Q: The target is the flagellar protein FliT from Geomicrobium, or possibly one domain of it: MSNLNALHELTIKLYDHLTLPLPTNDDDRDQYIEKVDRYLERRELRLSSLHQVERNKKTMIVAKEIMDMNNKIDMKLQEVRSVIGRDLHRVRAQKQINDQYEGTTPSQQPMTSYYFDQKN

The starting design is a 90-residue minibinder: DDEDEDEALEEEEEELEALLKEVEKAMKKSDDSEDAEQTIKMIVLAAGMLRPVRWMKRIRLKDKYFIKRILGIDPEEAEKKAKKKKKKKD

This is the structural model for those sequences.
């Protein structure tokens, strides 16, 4: 129970952190990322210690909340990926424009948000 | 379906790693200071995208492990049962 409650608290803290917008400043962004890494490490340590959980109404309610928050955390991580991906696309698009004036042909998919193309 | 999403995520990680290697090689050969600045920005952003991709892999893996710990269900067995139910629908 104590390891399950600690995992639950860490999951809440991770989710709350991810509700903050990803900073645009590089130093602030690094600090944001380091905090995510720290919460993930602490969560994984608690999960590895979670060997024997009694299955009763109380523990199953907490477990369900953790699973629901894990899904929300995954969605928030997709949002973080999308923000950084748009920044990358903007920088690559600017480089393609500069290369076009220097005789470089346009990229094969200049309108996609990523060079890996979201779809085949 | 979870397997398809996991494969797409793995493929994205590989593509980002390949992009990072290509951009780093181009930076070593570049003498233009303005081109180098844009290349550095691309390196920082590509490396930055790898972080949430790897975080999602960690979360999804650990969620499967958590399910096993709490429910006593093998995540792979649960996935096979879900696929079997889909085939019955068809």
């Amino acid at each position: 129970m104590s390891n399950l409650n600690a995992l639950h608290e860490l999951t809440i803290k991770l989710y709350d952190h991810l509700t903050l917008p990803l900073p645009t400043n590089d130093d602030d962004r690094d600090q944001y990322i380091e905090k995510v890494d720290r919460y993930l490490e602490r969560r994984e340590l608690r999960l590895s210690s979670l060997h024997q959980v009694e299955r009763n109404k109380k523990t199953m309610i907490v477990a369900k909340e953790i699973m629901d928050m894990n899904n929300k955390i995954d969605m928030k991580l997709q949002e973080v990926r999308s923000v950084i991906g748009r920044d990358l696309h903007r920088v690559r698009a600017q480089k393609q424009i500069n290369d076009q004036y220097e005789g470089t042909t346009p990229s094969q998919q200049p309108m996609t948000s990523y060079y890996f193309d979201q779809k085949n | 379906d979870d397997e398809d999403e996991d494969e797409a995520l793995e493929e994205e990680e590989e593509e980002l790693e390949a992009l990072l290697k290509e951009v780093e090689k181009a930076m070593k050969k570049s003498d233009d200071s303005e081109d180098a600045e844009q290349t550095i920005k691309m390196i920082v952003l590509a490396a930055g995208m790898l972080r949430p991709v790897r975080w999602m892999k960690r979360i999804r893996l650990k969620d499967k492990y958590f399910i096993k710990r709490i429910l006593g269900i093998d995540p792979e067995e649960a996935e096979k049962k879900a696929k079997k139910k889909k085939k019955k629908k068809d």

Where do they meet?

A: The binder's second helix lies along a mostly helical face of FliT. Its hydrophobic side chains meet target residues from L88 and V91 at one end, through L40 and L77, to L47 and V53 at the other, with salt bridges alongside. The binder's first helix also reaches the target's R81 and L88. The structures and effects described here all come from structure prediction, and no binding has been measured.

Q: What happens with M to I at position 49 and D to L at position 63?

A: Predicted stability stays about the same. Both sit in the second helix. Like the methionine, I49 touches the target's R81 and I84, but it trades G85 for I33 and V80. L63 gives up a hydrogen bond to the target's N70 and rests against L47, I66 and N70. The pose shifts, with gains and losses that may cancel. The starting design remains the current lead.

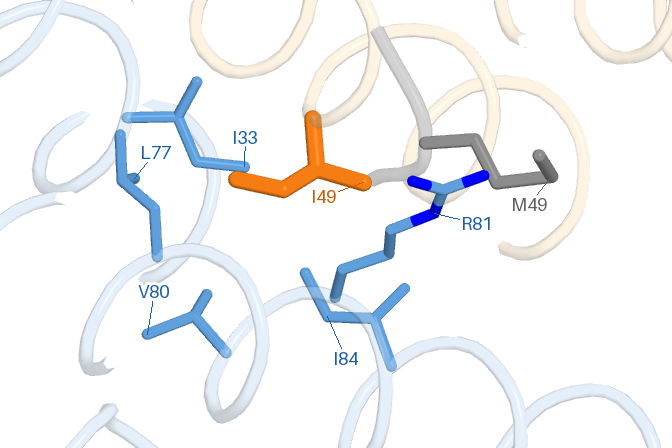
M to I at position 49 near the target's I33, V80, R81 and I84, with the old binder laid onto the new pose, the old side chain gray, the new one orange and target residues blue. Here and below, any dashes link polar atoms that lie close in one sampled model; only those that persist from model to model count as bonds in the text.

Q: And K to E at position 41 with M to F at position 56?

A: This mutant is predicted to destabilize the complex greatly, and no reliable binding arrangement emerges. K41 only grazes the target's V91, while M56 lies against L77, Q78 and R81. A rigid ring may fit poorly there, but the charge reversal could also be responsible.

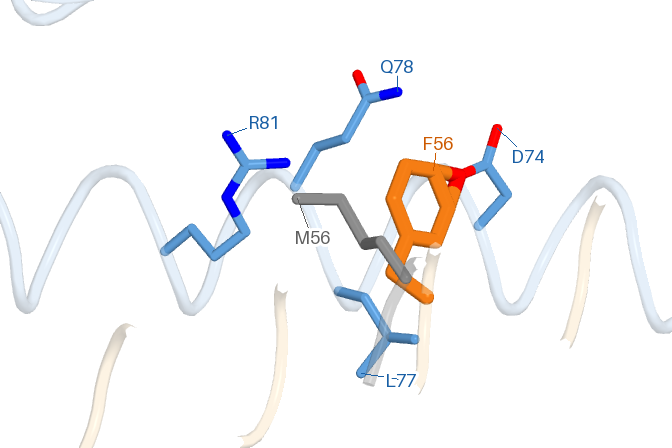
M to F at position 56, with the target's D74, L77, Q78 and R81.

Q: What about M to D at position 42 and I to A at position 59?

A: A large destabilization is predicted, and the binder's placement is uncertain. In the current lead, M42 covers the target's V91 and R92, and I59 covers L40 and I73. Making one charged and the other small plausibly weakens both patches, though their shares cannot be separated.

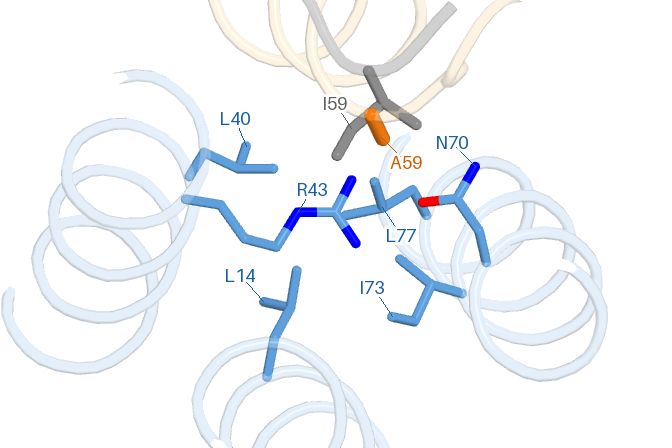
I to A at position 59, with target residues including L40, N70 and I73.

Q: How does E to K at position 12 fare?

A: It is predicted to destabilize the complex. E12, in the first helix, forms a salt bridge with the target's R81, whereas lysine finds no lasting partner. Replacing a complementary charge with a like one is the probable cause.

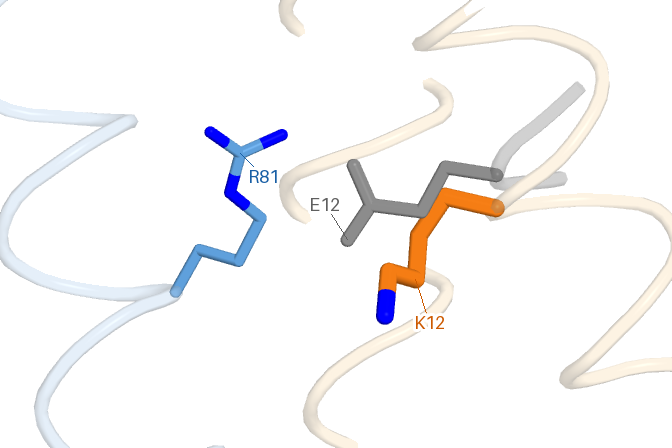
E to K at position 12, with the target's R81.

Q: What of K to G at position 62 with I to V at position 70?

A: The pair is predicted to stabilize the complex, and this mutant becomes the current lead. Both lie late in the second helix. Glycine loses most of the lysine's contact with the target's E44 and L47. V70 keeps the isoleucine's contacts with the target's L50 and V53 and adds a hydrogen bond between its backbone and that of V53. The binder's R58 also gains a salt bridge to D37. Smaller side chains may let the helix settle differently, but neither change can be credited alone.

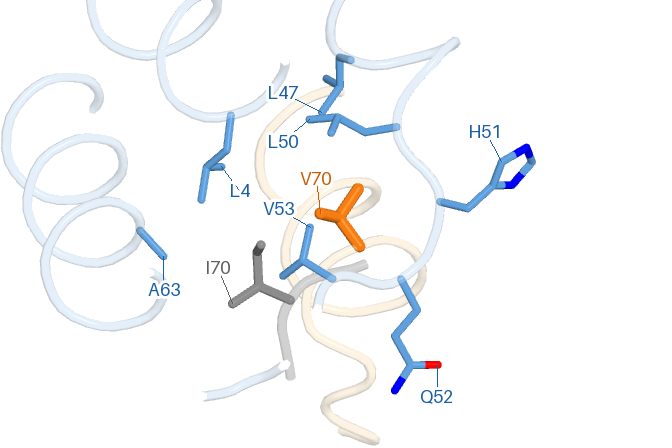
I to V at position 70, with target residues including L47, L50 and V53.

Q: Building on that, what about A to D at position 46 and G to H at position 72?

A: The prediction is a strongly destabilized complex. A46, in the second helix, scarcely reaches the target's L88; aspartate presses against it and pairs with R92. Position 72, in a loop, stays marginal, brushing the target's R55 before and after. Meanwhile the binder's D35 loses its salt bridge to K95. Placing a charge against leucine may cost more than the new pairing returns, though losing the loop glycine could matter too.

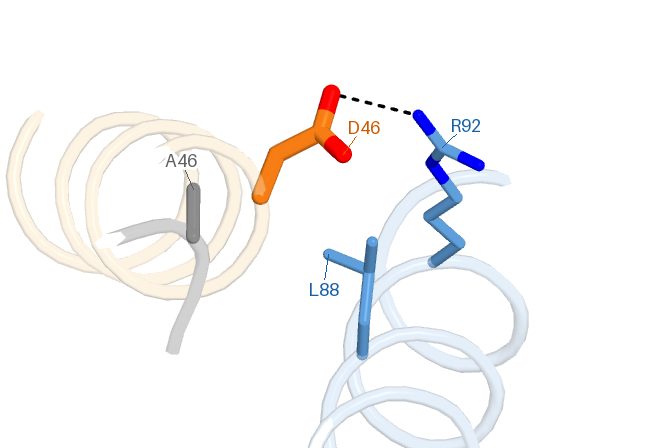
A to D at position 46, with the target's L88 and R92.

Q: What does M to A at position 49 do?

A: It leaves predicted stability essentially unchanged, and the current lead stays. Methionine touches the target's R81, I84, G85 and L88, while alanine reaches only I84, which the binder's P52 now also meets. The long side chain appears dispensable despite its broad contact.

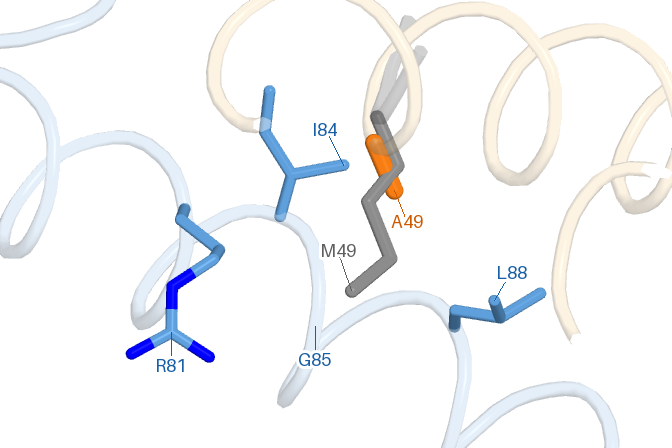
M to A at position 49, with the target's R81, I84, G85 and L88.

Q: And F to Y at position 66 with R to Y at position 69?

A: Together they are predicted to destabilize the complex. The binder's F66 sits in a hydrophobic pocket formed by the target's L4, L7, L47, A63 and M67, and tyrosine retains only L47. R69 just skims the target's Q52, and Y69 makes no consistent contact. The binder's V70 also loses its hold on V53. A hydroxyl may be unwelcome in that pocket, although the change at 66 is not isolated.

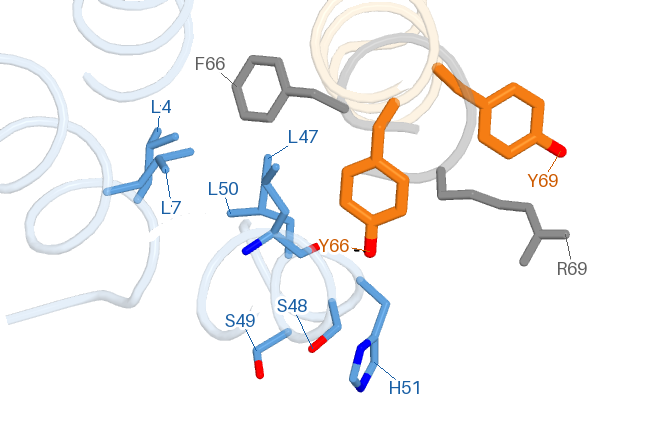
F to Y at position 66 and R to Y at position 69, with target residues including L4, L7, L47 and L50.

Q: What follows from M to R at position 42 and R to W at position 51?

A: The complex is predicted to be far less stable. R42 replaces the methionine's packing on the target's V91 and R92 with a positive charge close to R92. W51 touches the target's I33 but forfeits the arginine's salt bridge to D37. Repulsion and a lost ion pair could each contribute.

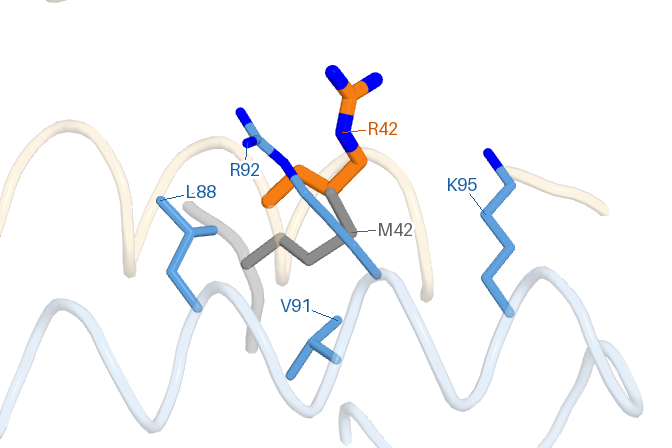
M to R at position 42, with the target's L88, V91, R92 and K95.

Q: How about M to Q at position 56?

A: No real change in stability is predicted, so it is not carried forward. Methionine rests on the target's D74, L77, Q78 and R81. Glutamine still lies against D74 and L77, and hydrogen bonds to D74 and R81, while the binder's R58 loses its bridge to D37. This partly polar spot seems to accept either flexible side chain.

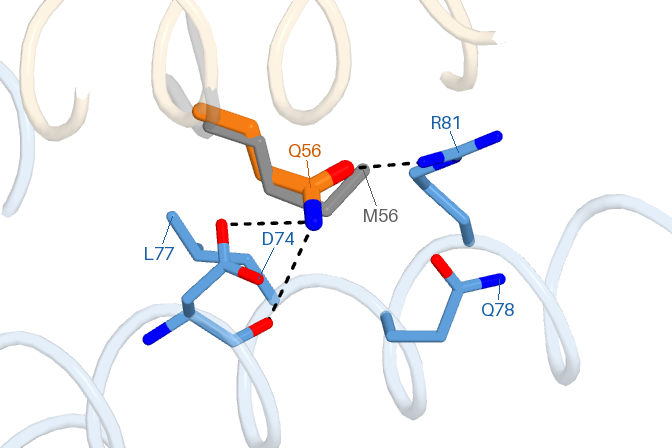
M to Q at position 56, with the target's D74, L77, Q78 and R81.

Q: What about L to Y at position 45?

A: Stability is predicted to hold about level, leaving the current lead in place. Leucine, in the second helix, covers the target's I84, D87, L88 and V91, and tyrosine keeps all but I84. Its ring apparently supplies a comparable nonpolar surface.

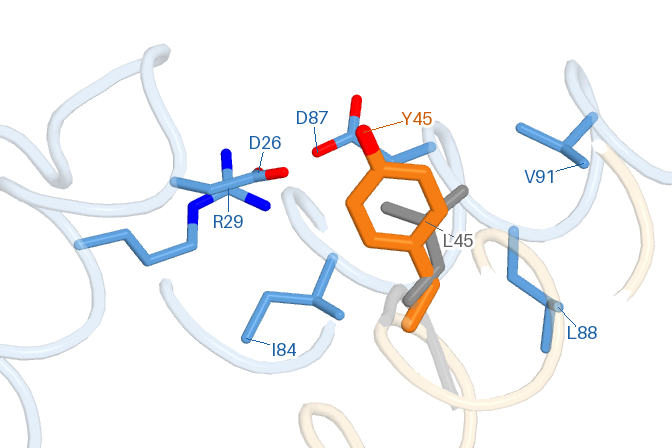
L to Y at position 45, with target residues including I84, D87, L88 and V91.

Q: And E to D at position 12 with L to G at position 45?

A: That combination is predicted to destabilize the complex. D12 keeps the salt bridge to the target's R81, though not the glutamate's packing against it. G45 has only faint contact with I84 and L88, and the binder's D35 loses its bridge to K95. Glycine uncovers the patch and favors helices poorly, making it the likelier cause, though this mutant alone cannot settle that.

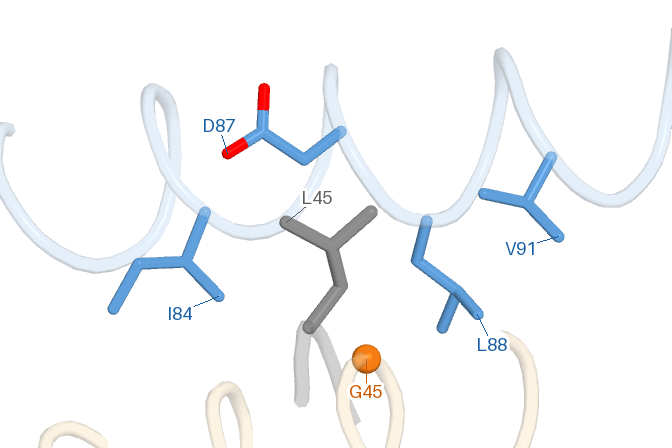
L to G at position 45, with the target's I84, D87, L88 and V91.

Q: What does R to K at position 60 do?

A: The predicted effect is negligible, and the current lead stands. Arginine, in the second helix, forms a salt bridge with the target's D74, which lysine hardly reaches. That bridge seems to contribute little.

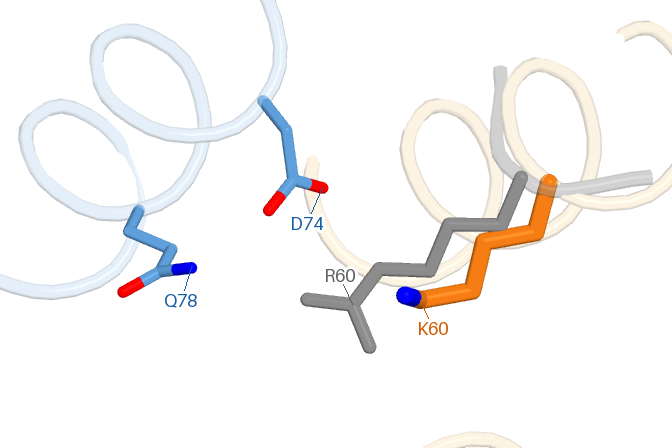
R to K at position 60, with the target's D74 and Q78.

Q: What about E to D at position 12 alone?

A: This change is predicted to stabilize the complex and joins G62 and V70 in the current lead. The shorter acid keeps the salt bridge to the target's R81 while dropping the packing contact, so the contacts do not explain the gain. The result does point to G45 as the liability in the earlier pair.

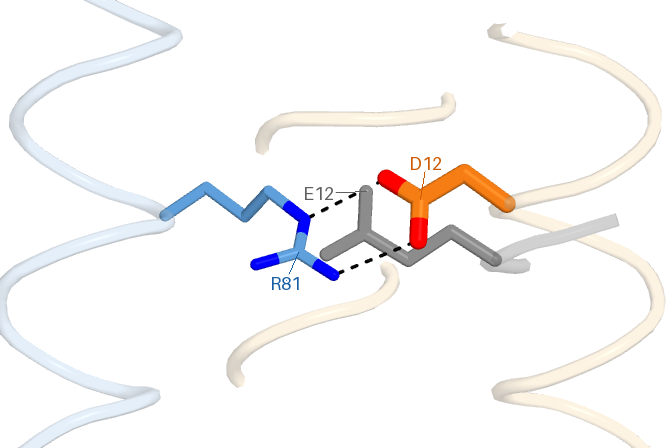
E to D at position 12, with the target's R81.

Q: How does I to N at position 59 fare?

A: Destabilization of the complex is predicted. Isoleucine fits against the target's L40, N70 and I73. Asparagine instead hydrogen bonds to the target's R43 and the backbone of N70. Those bonds apparently fail to repay the lost hydrophobic packing.

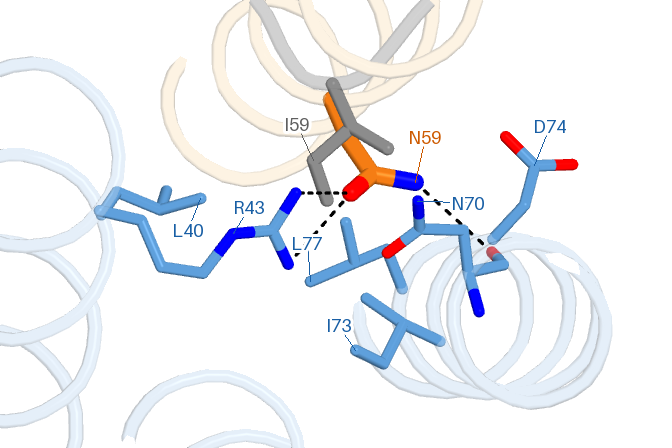
I to N at position 59, with target residues including L40, R43, N70 and I73.

Q: And L to D at position 45 with L to N at position 71?

A: This mutant is predicted to destabilize the complex severely. D45 still touches the target's D87 and L88 but loses I84 and V91. At the end of the second helix, L71 rests on the target's A63, whereas asparagine merely brushes R55. Both changes remove nonpolar contact, so either could be at fault.

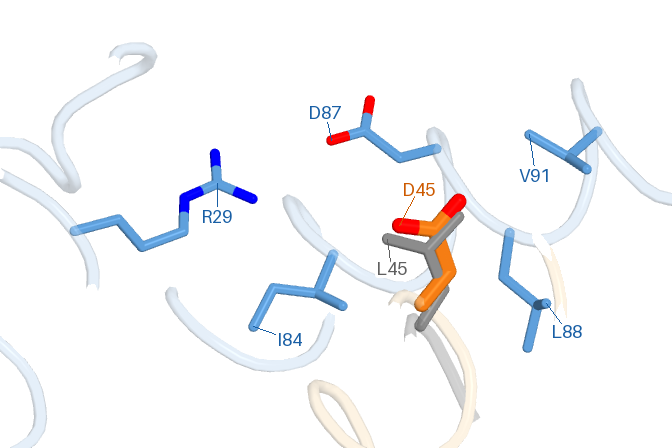
L to D at position 45, with the target's R29, I84, D87, L88 and V91.

Q: What does L to N at position 71 do by itself?

A: It is predicted to destabilize the complex, though less than the pair does. Contact with the target's A63 again gives way to a glancing touch on R55, and the binder's V70 slips off L50. The leucine probably helps seat this end of the helix.

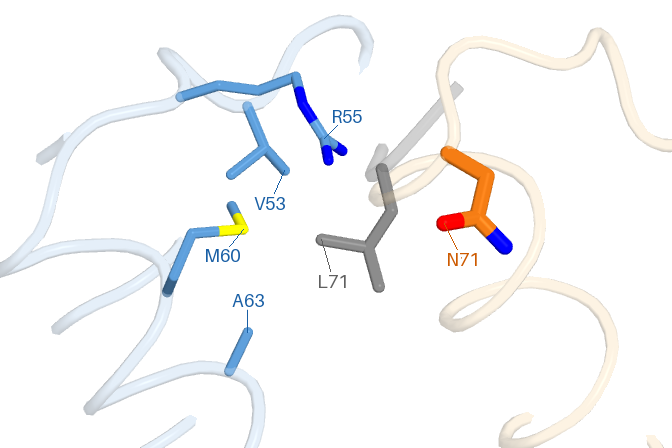
L to N at position 71, with the target's V53, R55, M60 and A63.

Q: What about L to D at position 45 with M to Q at position 56?

A: Predicted stability falls sharply. D45 loses the leucine's contacts with the target's I84 and V91 and sits close to the like-charged D87. Q56 keeps the methionine's packing on D74 and L77 and adds hydrogen bonds to D74, Q78 and R81. Since glutamine was neutral in an earlier lead, suspicion falls on the aspartate.

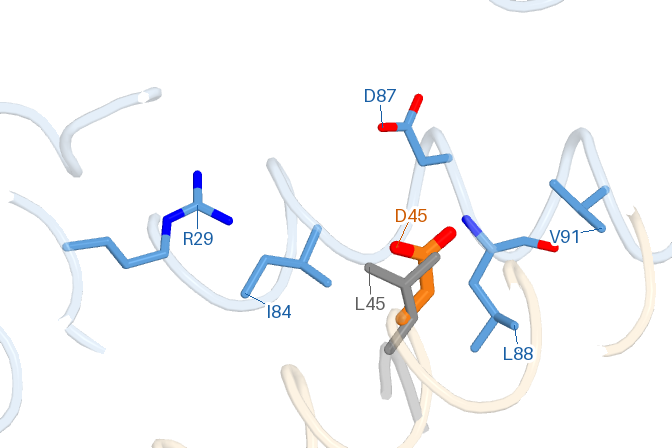
L to D at position 45 in the mutant that also carries Q56, with the target's I84, D87, L88 and V91.

Q: And L to D at position 45 alone?

A: By itself it is predicted to destabilize the complex greatly. Aspartate again abandons the target's I84 and V91 and brings negative charge next to D87. With tyrosine tolerated and glycine apparently costly, the position seems to need nonpolar bulk, and charge repulsion probably compounds its loss.

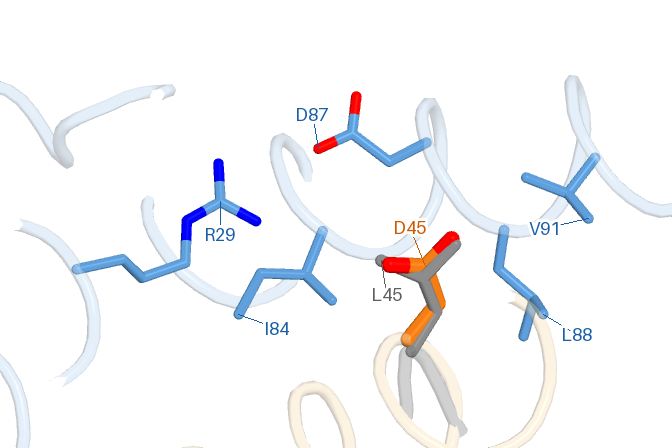
L to D at position 45 as a single change, with the target's I84, D87, L88 and V91.

Q: Which design comes out best overall?

A: The one with E to D at position 12, K to G at position 62 and I to V at position 70. It is predicted to stabilize the complex greatly relative to the start, and its interface is modelled with confidence.

Its sequence is: DDEDEDEALEEDEEELEALLKEVEKAMKKSDDSEDAEQTIKMIVLAAGMLRPVRWMKRIRLGDKYFIKRVLGIDPEEAEKKAKKKKKKKD

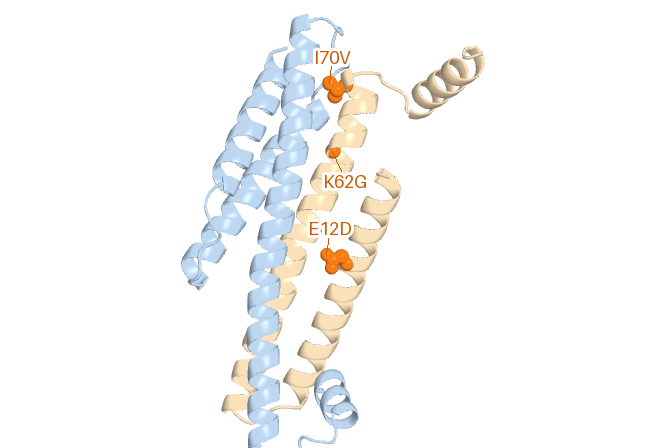
The whole final complex, with the target pale blue, the binder pale orange and the side chains that differ from the start as orange spheres.

Q: What does this target want from a binder?

A: The predictions favor a long helix with hydrophobic side chains at key points: leucine or tyrosine at 45 over the target's L88 and V91, isoleucine at 59 against L40 and I73, and leucine at 71 by A63. M42 and F66 also look worth keeping, although they are only changed in pairs. The binder's W55 lies against the target's I33, V36, L40 and L77, but its importance is untested.

They also favor an acid at binder position 12 facing the target's R81, preferably aspartate, and G62 together with V70. Positions 49, 56 and 60 have some latitude, accepting alanine, glutamine and lysine respectively.

The predictions argue against like charges, such as lysine at 12 by the target's R81 or aspartate at 45 by D87, and against short polar side chains at 59 and 71. Where a new hydrogen bond replaces hydrophobic packing, as at 59, the predicted complex is weaker.